Tuning an antibody against the strands and loops of Dscam2

The surface this antibody covered on Dscam2, a Down syndrome cell adhesion molecule-like protein from araneoid spiders, was a patch of beta strands and neighboring loops. It mixed charged arginine, glutamate and aspartate side chains with prolines, threonines and leucines. The structures and binding effects described here were all predicted by computer, and none was measured in a laboratory.

The target sequence: MSSIGITLFNFILTFYLTGTCDINRKDARGPVFRMEPPSRVEFSNNSGSELRCSADGYPQPRLTWLTREGTPARDVPGLRYTRSDGTLVFSPFPRSEYRQDIHDAVYQCSASNPAGTILSREVHVRGGMDFIC

The starting antibody, a pair of heavy-chain and light-chain variable domains: VH: QVQLVQSGAELKKPGASVKLSCKASGYTSKFQLISWVKQATGQGLEWIGEIHPLYGPPYYNEKFKGRATLTADKSTSTAYMELRSLRSEDSAVYFCARIGVAGDLDIWGTGTTVTVSS VL: DIQMTQSPSSLSASVGDRVTITCKASDHVNNYVAWYQQKPGQAPRLLISGYDYLQTGVPSRFSGSGTGKDYTLTISSLQPEDFATYYCQQSHRAPATFGGGTKVEIK

Structure prediction before any mutation:
């Protein structure tokens, strides 16, 4: 029996045997990006910037931002944070607070729900350069 | 399936050092972000730090900075935690765990018991 | 550092009871909250990520909710296998701190 055939059979059998299904998993539809950020973003330390990302799916996908492949873009007070709507924000900052691992780095948006996880295109960020804009 | 295999139990005297290992196996692990967590007997969970095997440097909880050193060997998919100048309060189970895309710890090792006694 | 204040520290309940455990963050954590179950002698098990996303294989009687700084784990109808210690964790800002834990005991 092929792996595809086994997978479909197990799904049907589980549904009949439990008498109830986890509604979220039964009805889940995997994420699809509605908007991906541009592949390059440059900004000055005086302006900051924002990266926007959105996705559709059921249940509604959760958006998270990643640095280096798979690393969560955690909050760095005064420099970088994520809004509840999934926007990654680079705050304006003094030149002395420049960090290469934040301001000259590659980012990706991740969209995830029970049906799956997808990654956006890579975003090459270069910030904190006075001569930009 | 990704599994985190931790090194065996350690019995140490005060002032010694211990180096614990956490080896990832199964699904590709070239970019696994690993967290270390302490749990003293009958106590809660305490976050020690995290390391990416490829993209160091590690990040530490201030309580452990200066005594803990996190390292990784990407060729063997193994993360390490060294704890120096051991004290009796370092007696605990030490877990490694994989950090998922949401920052949650989705895969845990079985833990390594460290006992520090005179 | 962001502190996670978990309450209660322990509770006694009977099979079938609805159990509610809360975690209050000292700063906004943008819904980056996870919940773990731990039984004696075992590693913790992830139940919920992202404050309300139930993990594969976790029974639907477990649910998460919350906003801003206040997050809740609910067990709608306690089962014998649910007697354990539960922990919240924020992952918004490093260090990714845990709550103090809630021991759920049989009454």
């Amino acid at each position: 029996m092929s792996s595809i055939g086994i997978t479909l059979f197990n799904f049907i059998l589980t549904f009949y045997l439990t008498g109830t299904c986890d509604i979220n998993r039964k009805d889940a539809r995997g994420p699809v990006f509605r908007m991906e950020p541009p592949s390059r973003v440059e900004f000055s330390n005086n302006s900051g910037s924002e990266l926007r990302c959105s996705a559709d799916g059921y249940p509604q996908p959760r958006l998270t931002w990643l640095t280096r492949e798979g690393t969560p873009a955690r909050d760095v007070p005064g420099l970088r944070y994520t809004r509840s709507d999934g926007t990654l924000v680079f705050s304006p900052f003094p030149r002395s607070e420049y960090r290469q691992d934040i301001h000259d780095a590659v980012y990706q948006c991740s969209a995830s729900n029970p049906a799956g996880t997808i990654l956006s295109r890579e975003v090459h960020v270069r910030g904190g350069m006075d001569f930009i804009c | 399936q990704v599994q985190l295999v931790q090194s065996g139990a350690e019995l140490k005297k005060p002032g010694a050092s211990v180096k614990l290992s956490c080896k990832a196996s199964g699904y590709t692990s070239k970019f696994q972000l690993i967290s270390w967590v302490k749990q003293a007997t009958g106590q809660g969970l305490e976050w020690i730090g995290e390391i990416h095997p490829l993209y160091g440097p590690p990040y530490y909880n201030e309580k452990f900075k200066g005594r803990a050193t996190l390292t990784a060997d990407k060729s063997t998919s193994t993360a390490y935690m060294e704890l120096r100048s051991l004290r009796s309060e370092d007696s605990a189970v030490y877990f490694c765990a994989r950090i998922g895309v949401a920052g949650d710890l989705d895969i845990w090792g079985t833990g390594t018991t460290v006992t520090v006694s005179s | 550092d962001i502190q996670m204040t978990q309450s209660p520290s322990s509770l006694s309940a009977s099979v079938g009871d609805r159990v509610t455990i809360t975690c209050k963050a000292s700063d906004h954590v943008n819904n980056y909250v996870a919940w773990y179950q731990q039984k004696p002698g075992q590693a913790p098990r992830l139940l919920i990520s992202g404050y309300d996303y139930l993990q594969t294989g976790v029974p639907s009687r477990f649910s998460g909710s919350g906003t801003g700084k206040d997050y809740t784990l609910t067990i709608s109808s306690l089962q014998p296998e649910d007697f354990a210690t539960y922990y919240c964790q924020q992952s918004h800002r490093a260090p990714a701190t845990f709550g103090g834990g809630t021991k759920v005991e049989i009454k």

Residues are numbered sequentially along each chain, without a standard antibody scheme. Each mutant was made from the best design so far and compared with it.

The first change, heavy-chain Ile99Val, was expected to strengthen the complex. The residue sat in CDR-H3, the third binding loop of the heavy chain, and rested against target Pro72 both before and after. Valine is branched and nonpolar like isoleucine, but one carbon smaller. The antibody shifted on the target, so the trim may have let it settle more comfortably, although the local contact alone did not explain the gain. Val99 was carried forward.

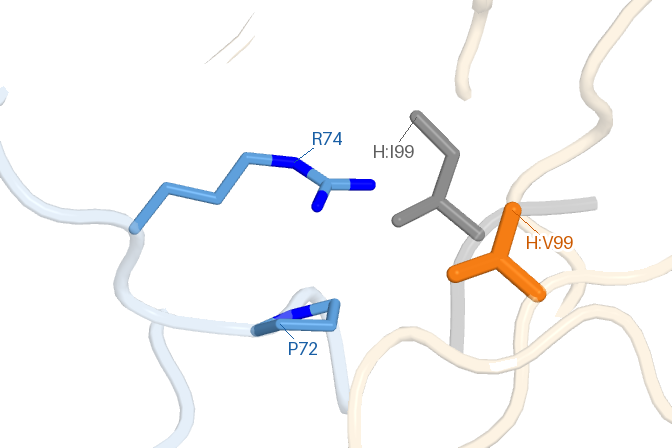
Heavy-chain Ile99Val beside target Pro72 and Arg74, with the old side chain in gray, the new one in orange and target residues in blue. Here and below, any dashes link polar atoms that lie close in one sampled model; the text follows the consensus of the predictions, so the two can differ.

When the binder carried heavy-chain Glu50Asn, its predicted affinity fell sharply. The glutamate, in CDR-H2, had formed a salt bridge with target Arg74. Asparagine is shorter and neutral, so it can offer hydrogen bonds but cannot balance an arginine's charge. The mutant could not be placed reliably on the target, leaving its contacts unknown and the lost charge pairing a likely cause. Glu50 stayed.

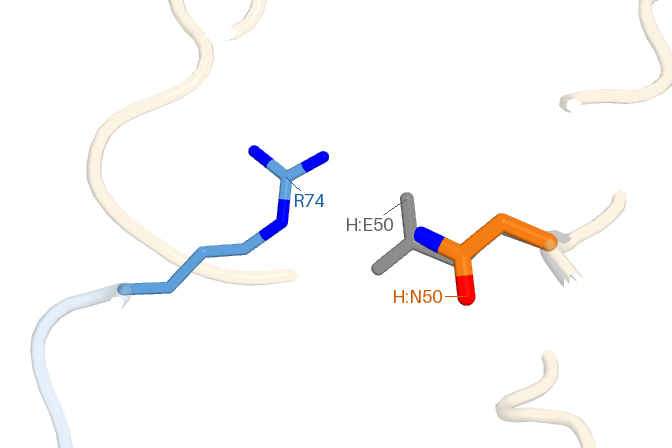
Heavy-chain Glu50Asn near target Arg74, with the mutant laid onto the earlier design's pose.

Next came heavy-chain Tyr55Phe, and relative to the best design so far, modelled binding deteriorated. This CDR-H2 tyrosine lay against target Arg68 and Glu69 and hydrogen-bonded to the glutamate. Phenylalanine kept the ring against both loop residues but lacked the hydroxyl and lost the bond. That suggested the polar tip was doing useful work, and the tyrosine was retained.

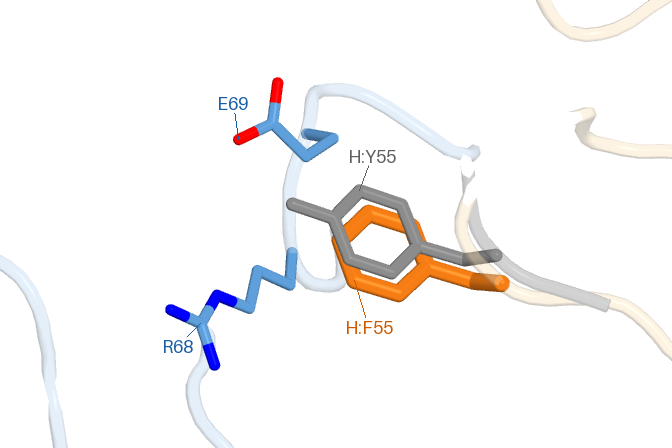
Heavy-chain Tyr55Phe with target Arg68 and Glu69.

Under heavy-chain Glu50Leu, the computed interface became far weaker. Leucine has roughly the bulk of glutamate but cannot form its salt bridge with target Arg74, and again no trustworthy arrangement of the complex emerged. With a polar and a nonpolar replacement both faring badly, the negative charge looked like the important property. The change was discarded.

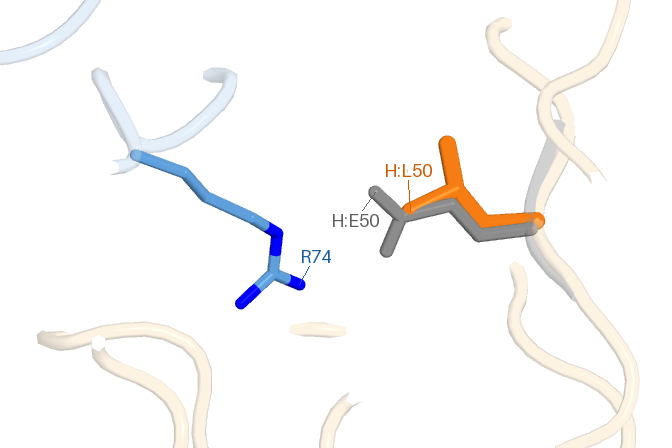
Heavy-chain Glu50Leu near target Arg74, with the mutant superimposed on the earlier design's pose.

For the light-chain Tyr53Trp mutant, the predicted strength of binding stayed about the same. The tyrosine in CDR-L2 touched target Arg62, Asn113 and Pro114. The larger tryptophan kept those neighbors and reached target Ser112, while light-chain Tyr51 came against target Arg62. More contact brought no clear benefit here, so Tyr53 remained.

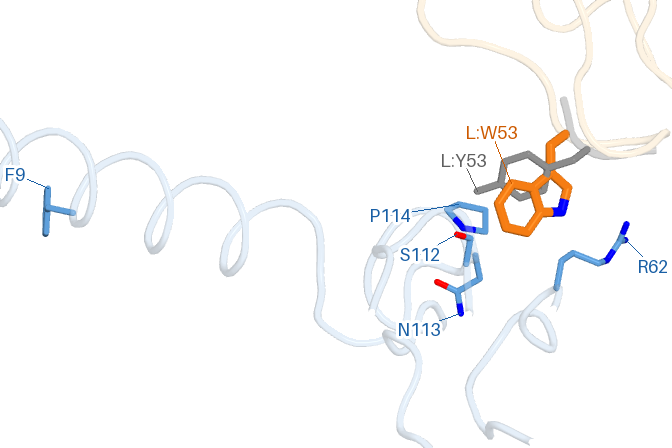
Light-chain Tyr53Trp among target Arg62, Ser112, Asn113 and Pro114.

Light-chain His92Tyr was expected to make the complex stronger. In CDR-L3, the histidine had leaned on target Asp75 and shared a backbone-to-backbone hydrogen bond with it. Tyrosine preserved all that and also reached target Thr82 on a strand, lying against it and hydrogen-bonding to its backbone. Elsewhere, the backbone of light-chain Asn31 gained a hydrogen bond to target Arg62. The longer, hydroxyl-tipped side chain probably helped by spanning from loop to strand, and Tyr92 joined Val99 in the best design so far.

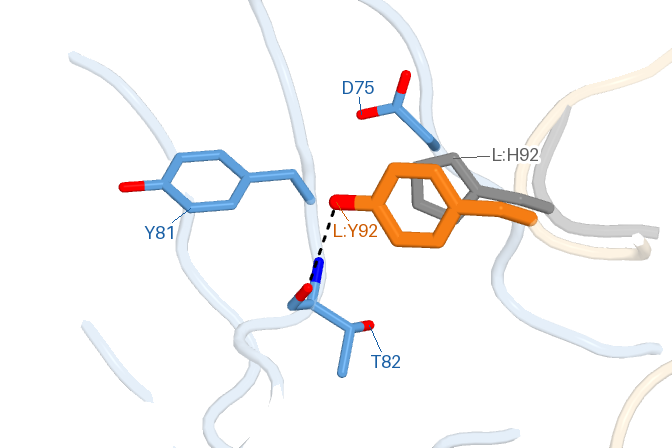
Light-chain His92Tyr with target Asp75, Tyr81 and Thr82.

With heavy-chain Gly103Leu in the binder, computed affinity dropped steeply. The CDR-H3 glycine had only grazed target Pro72 and Arg74. Leucine pressed against both, but light-chain Tyr32 and Tyr92 lost their packing against target Thr82. Filling the apparent gap may have propped the antibody away from contacts that mattered more. The glycine was kept.

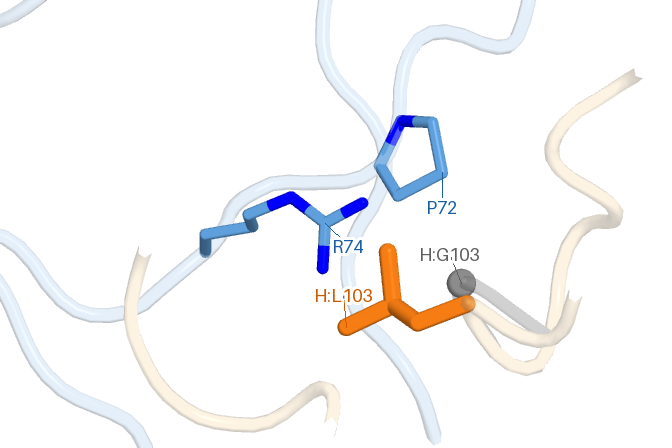
Heavy-chain Gly103Leu beside target Pro72 and Arg74.

Heavy-chain His52Tyr followed, and predicted binding deteriorated greatly against the best design so far. The histidine in CDR-H2 had made only glancing contact with target Glu69 and Thr71. Tyrosine sat against that glutamate and hydrogen-bonded to its side chain and backbone. Heavy-chain Leu33 also gained contact with target Pro72, while light-chain Asn30 lost contact with target Ser84. These mostly favorable-looking differences did not explain so large a setback, and His52 stayed.

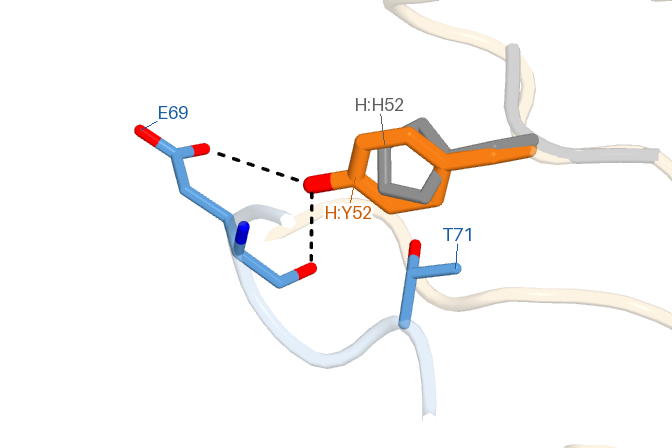
Heavy-chain His52Tyr near target Glu69 and Thr71, with the old binder laid onto the new pose.

Under light-chain Tyr92Val, the modelled interface became weaker. Valine held on to target Asp75, including the backbone hydrogen bond, but no longer reached target Thr82. Other light-chain contacts went too: Tyr32 with target Thr82, Asn31 with target Arg62, and the salt bridge from Arg93 to target Asp75. Heavy-chain Leu33 gained packing against target Thr71 and Pro72, and light-chain Asn30 bonded to the backbone of target Arg83, but these did not compensate. Valine seemed too short for the job and was dropped.

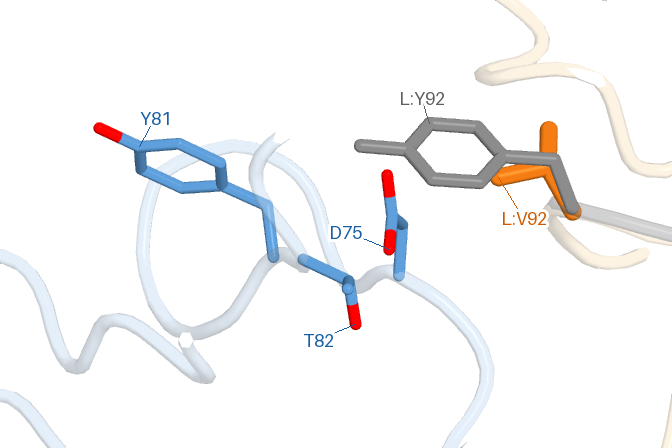
Light-chain Tyr92Val with target Asp75, Tyr81 and Thr82.

For the heavy-chain Leu33Ser mutant, predicted binding strength shrank dramatically. In the best design so far, this CDR-H1 leucine merely brushed target Thr71, Pro72 and Arg74, and serine kept only a faint touch on the threonine. Heavy-chain Val99 also came away from target Pro72. Light-chain Asn31 and Tyr32 lost their respective contacts with target Arg62 and Thr82, although light-chain Tyr53 gained one with target Pro114. Leucine's nonpolar bulk may have supported the surrounding interface despite its slight direct contact, and it was retained.

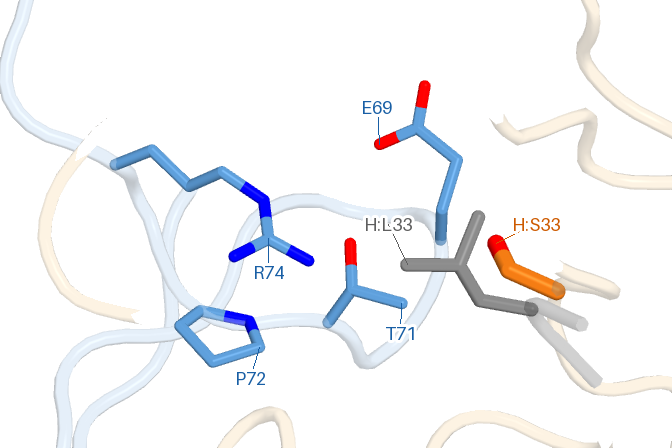
Heavy-chain Leu33Ser near target Glu69, Thr71, Pro72 and Arg74.

Heavy-chain Lys30Thr was expected to weaken the complex. Neither residue at this CDR-H1 position made lasting contact with the target. Farther off, light-chain Tyr53 met target Asn113 and Pro114, and light-chain Asn31 lost its bond to target Arg62. A longer-range attraction between the lysine and target Glu69 was conceivable, but the contacts gave no clear explanation. Lys30 stayed.

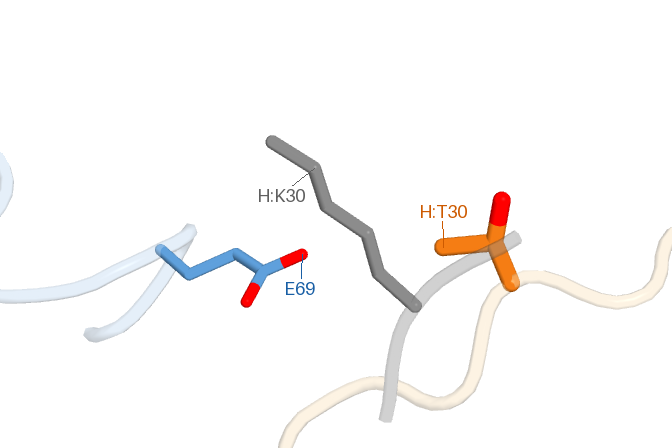
Heavy-chain Lys30Thr and target Glu69.

When the binder carried light-chain Tyr92Thr, its modelled affinity fell. Threonine kept the backbone hydrogen bond with target Asp75, but lost the packing there and the contacts with target Thr82. The salt bridge from light-chain Arg93 to target Asp75 disappeared again, as did the contacts of light-chain Asn30 with target Ser84 and light-chain Asn31 with target Arg62. Light-chain Tyr53 picked up target Asn113 and Pro114. A hydroxyl apparently could not stand in for tyrosine without the ring's reach, so Tyr92 was kept.

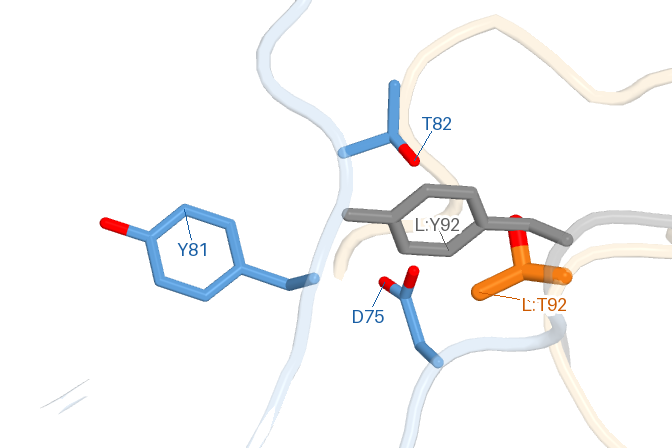
Light-chain Tyr92Thr with target Asp75, Tyr81 and Thr82.

With heavy-chain Val101Leu, computed binding was essentially unchanged from the best design so far. Both side chains at this CDR-H3 position made nonpolar contact with target Leu66 on a strand. The mutant lost the backbone hydrogen bond from this position to target Thr64, along with that from light-chain Asn31 to target Arg62, at no evident net cost. Either residue seemed able to cover the greasy spot, and Val101 remained.

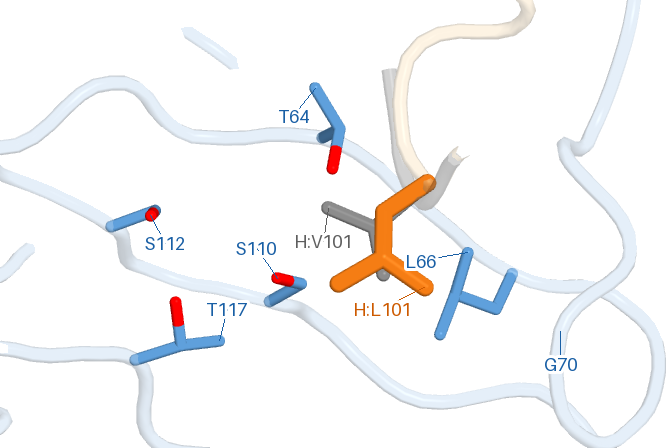
Heavy-chain Val101Leu with nearby target residues including Thr64, Leu66 and Ser110.

Under light-chain Ala94Leu, the predicted interface became stronger. The CDR-L3 alanine had scarcely reached target Arg74, whereas leucine nestled against it. Arginine has a hydrocarbon stem and a flat charged head, so it can accept nonpolar packing while still making a salt bridge, here with heavy-chain Glu50. The added contact plausibly outweighed the loss of a hydrogen bond from light-chain Tyr53 to the backbone of target Arg62. Leu94 was carried forward.

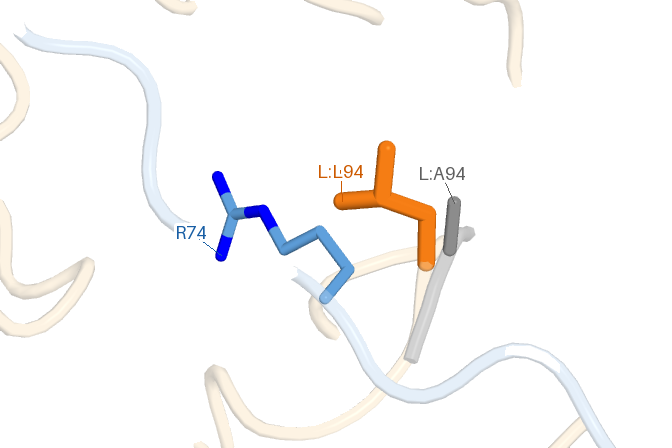
Light-chain Ala94Leu beside target Arg74.

The best design overall combined heavy-chain Ile99Val with light-chain His92Tyr and Ala94Leu. It was predicted to bind far better than the starting antibody, and its interface was modelled with confidence.

The final design: VH: QVQLVQSGAELKKPGASVKLSCKASGYTSKFQLISWVKQATGQGLEWIGEIHPLYGPPYYNEKFKGRATLTADKSTSTAYMELRSLRSEDSAVYFCARVGVAGDLDIWGTGTTVTVSS VL: DIQMTQSPSSLSASVGDRVTITCKASDHVNNYVAWYQQKPGQAPRLLISGYDYLQTGVPSRFSGSGTGKDYTLTISSLQPEDFATYYCQQSYRLPATFGGGTKVEIK

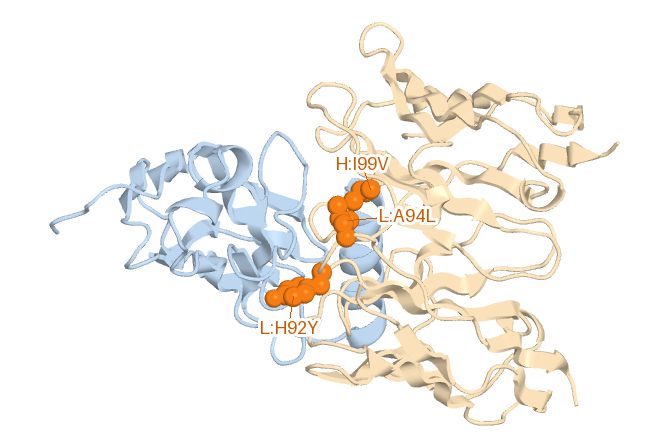
The whole final complex, with the target in pale blue, the binder in pale orange and the side chains that differ from the start as orange spheres.

Taken together, the predictions favored a binder that surrounded target Arg74 with a negative charge from heavy-chain Glu50, a backbone hydrogen bond from light-chain Ser91 and nonpolar packing from light-chain Leu94. They also favored a long, hydroxyl-tipped aromatic at light-chain position 92 to link target Asp75 and Thr82, with light-chain Arg93 pairing with the aspartate and light-chain Tyr32 lying against the threonine. In the heavy chain, they preferred tyrosine at 55 to hydrogen-bond with target Glu69 and a compact valine at 99 against target Pro72, and accepted valine or leucine at 101 over target Leu66.

The changes to avoid most, by these predictions, were all in the heavy chain: removing the charge at 50, putting bulkier residues in place of Gly103 or His52, and shrinking Leu33 to serine. Short side chains at light-chain 92, phenylalanine at heavy-chain 55 and threonine at heavy-chain 30 also carried a cost. A lightly touching position was not necessarily spare room, and an added contact had to be judged alongside what happened to the rest of the interface.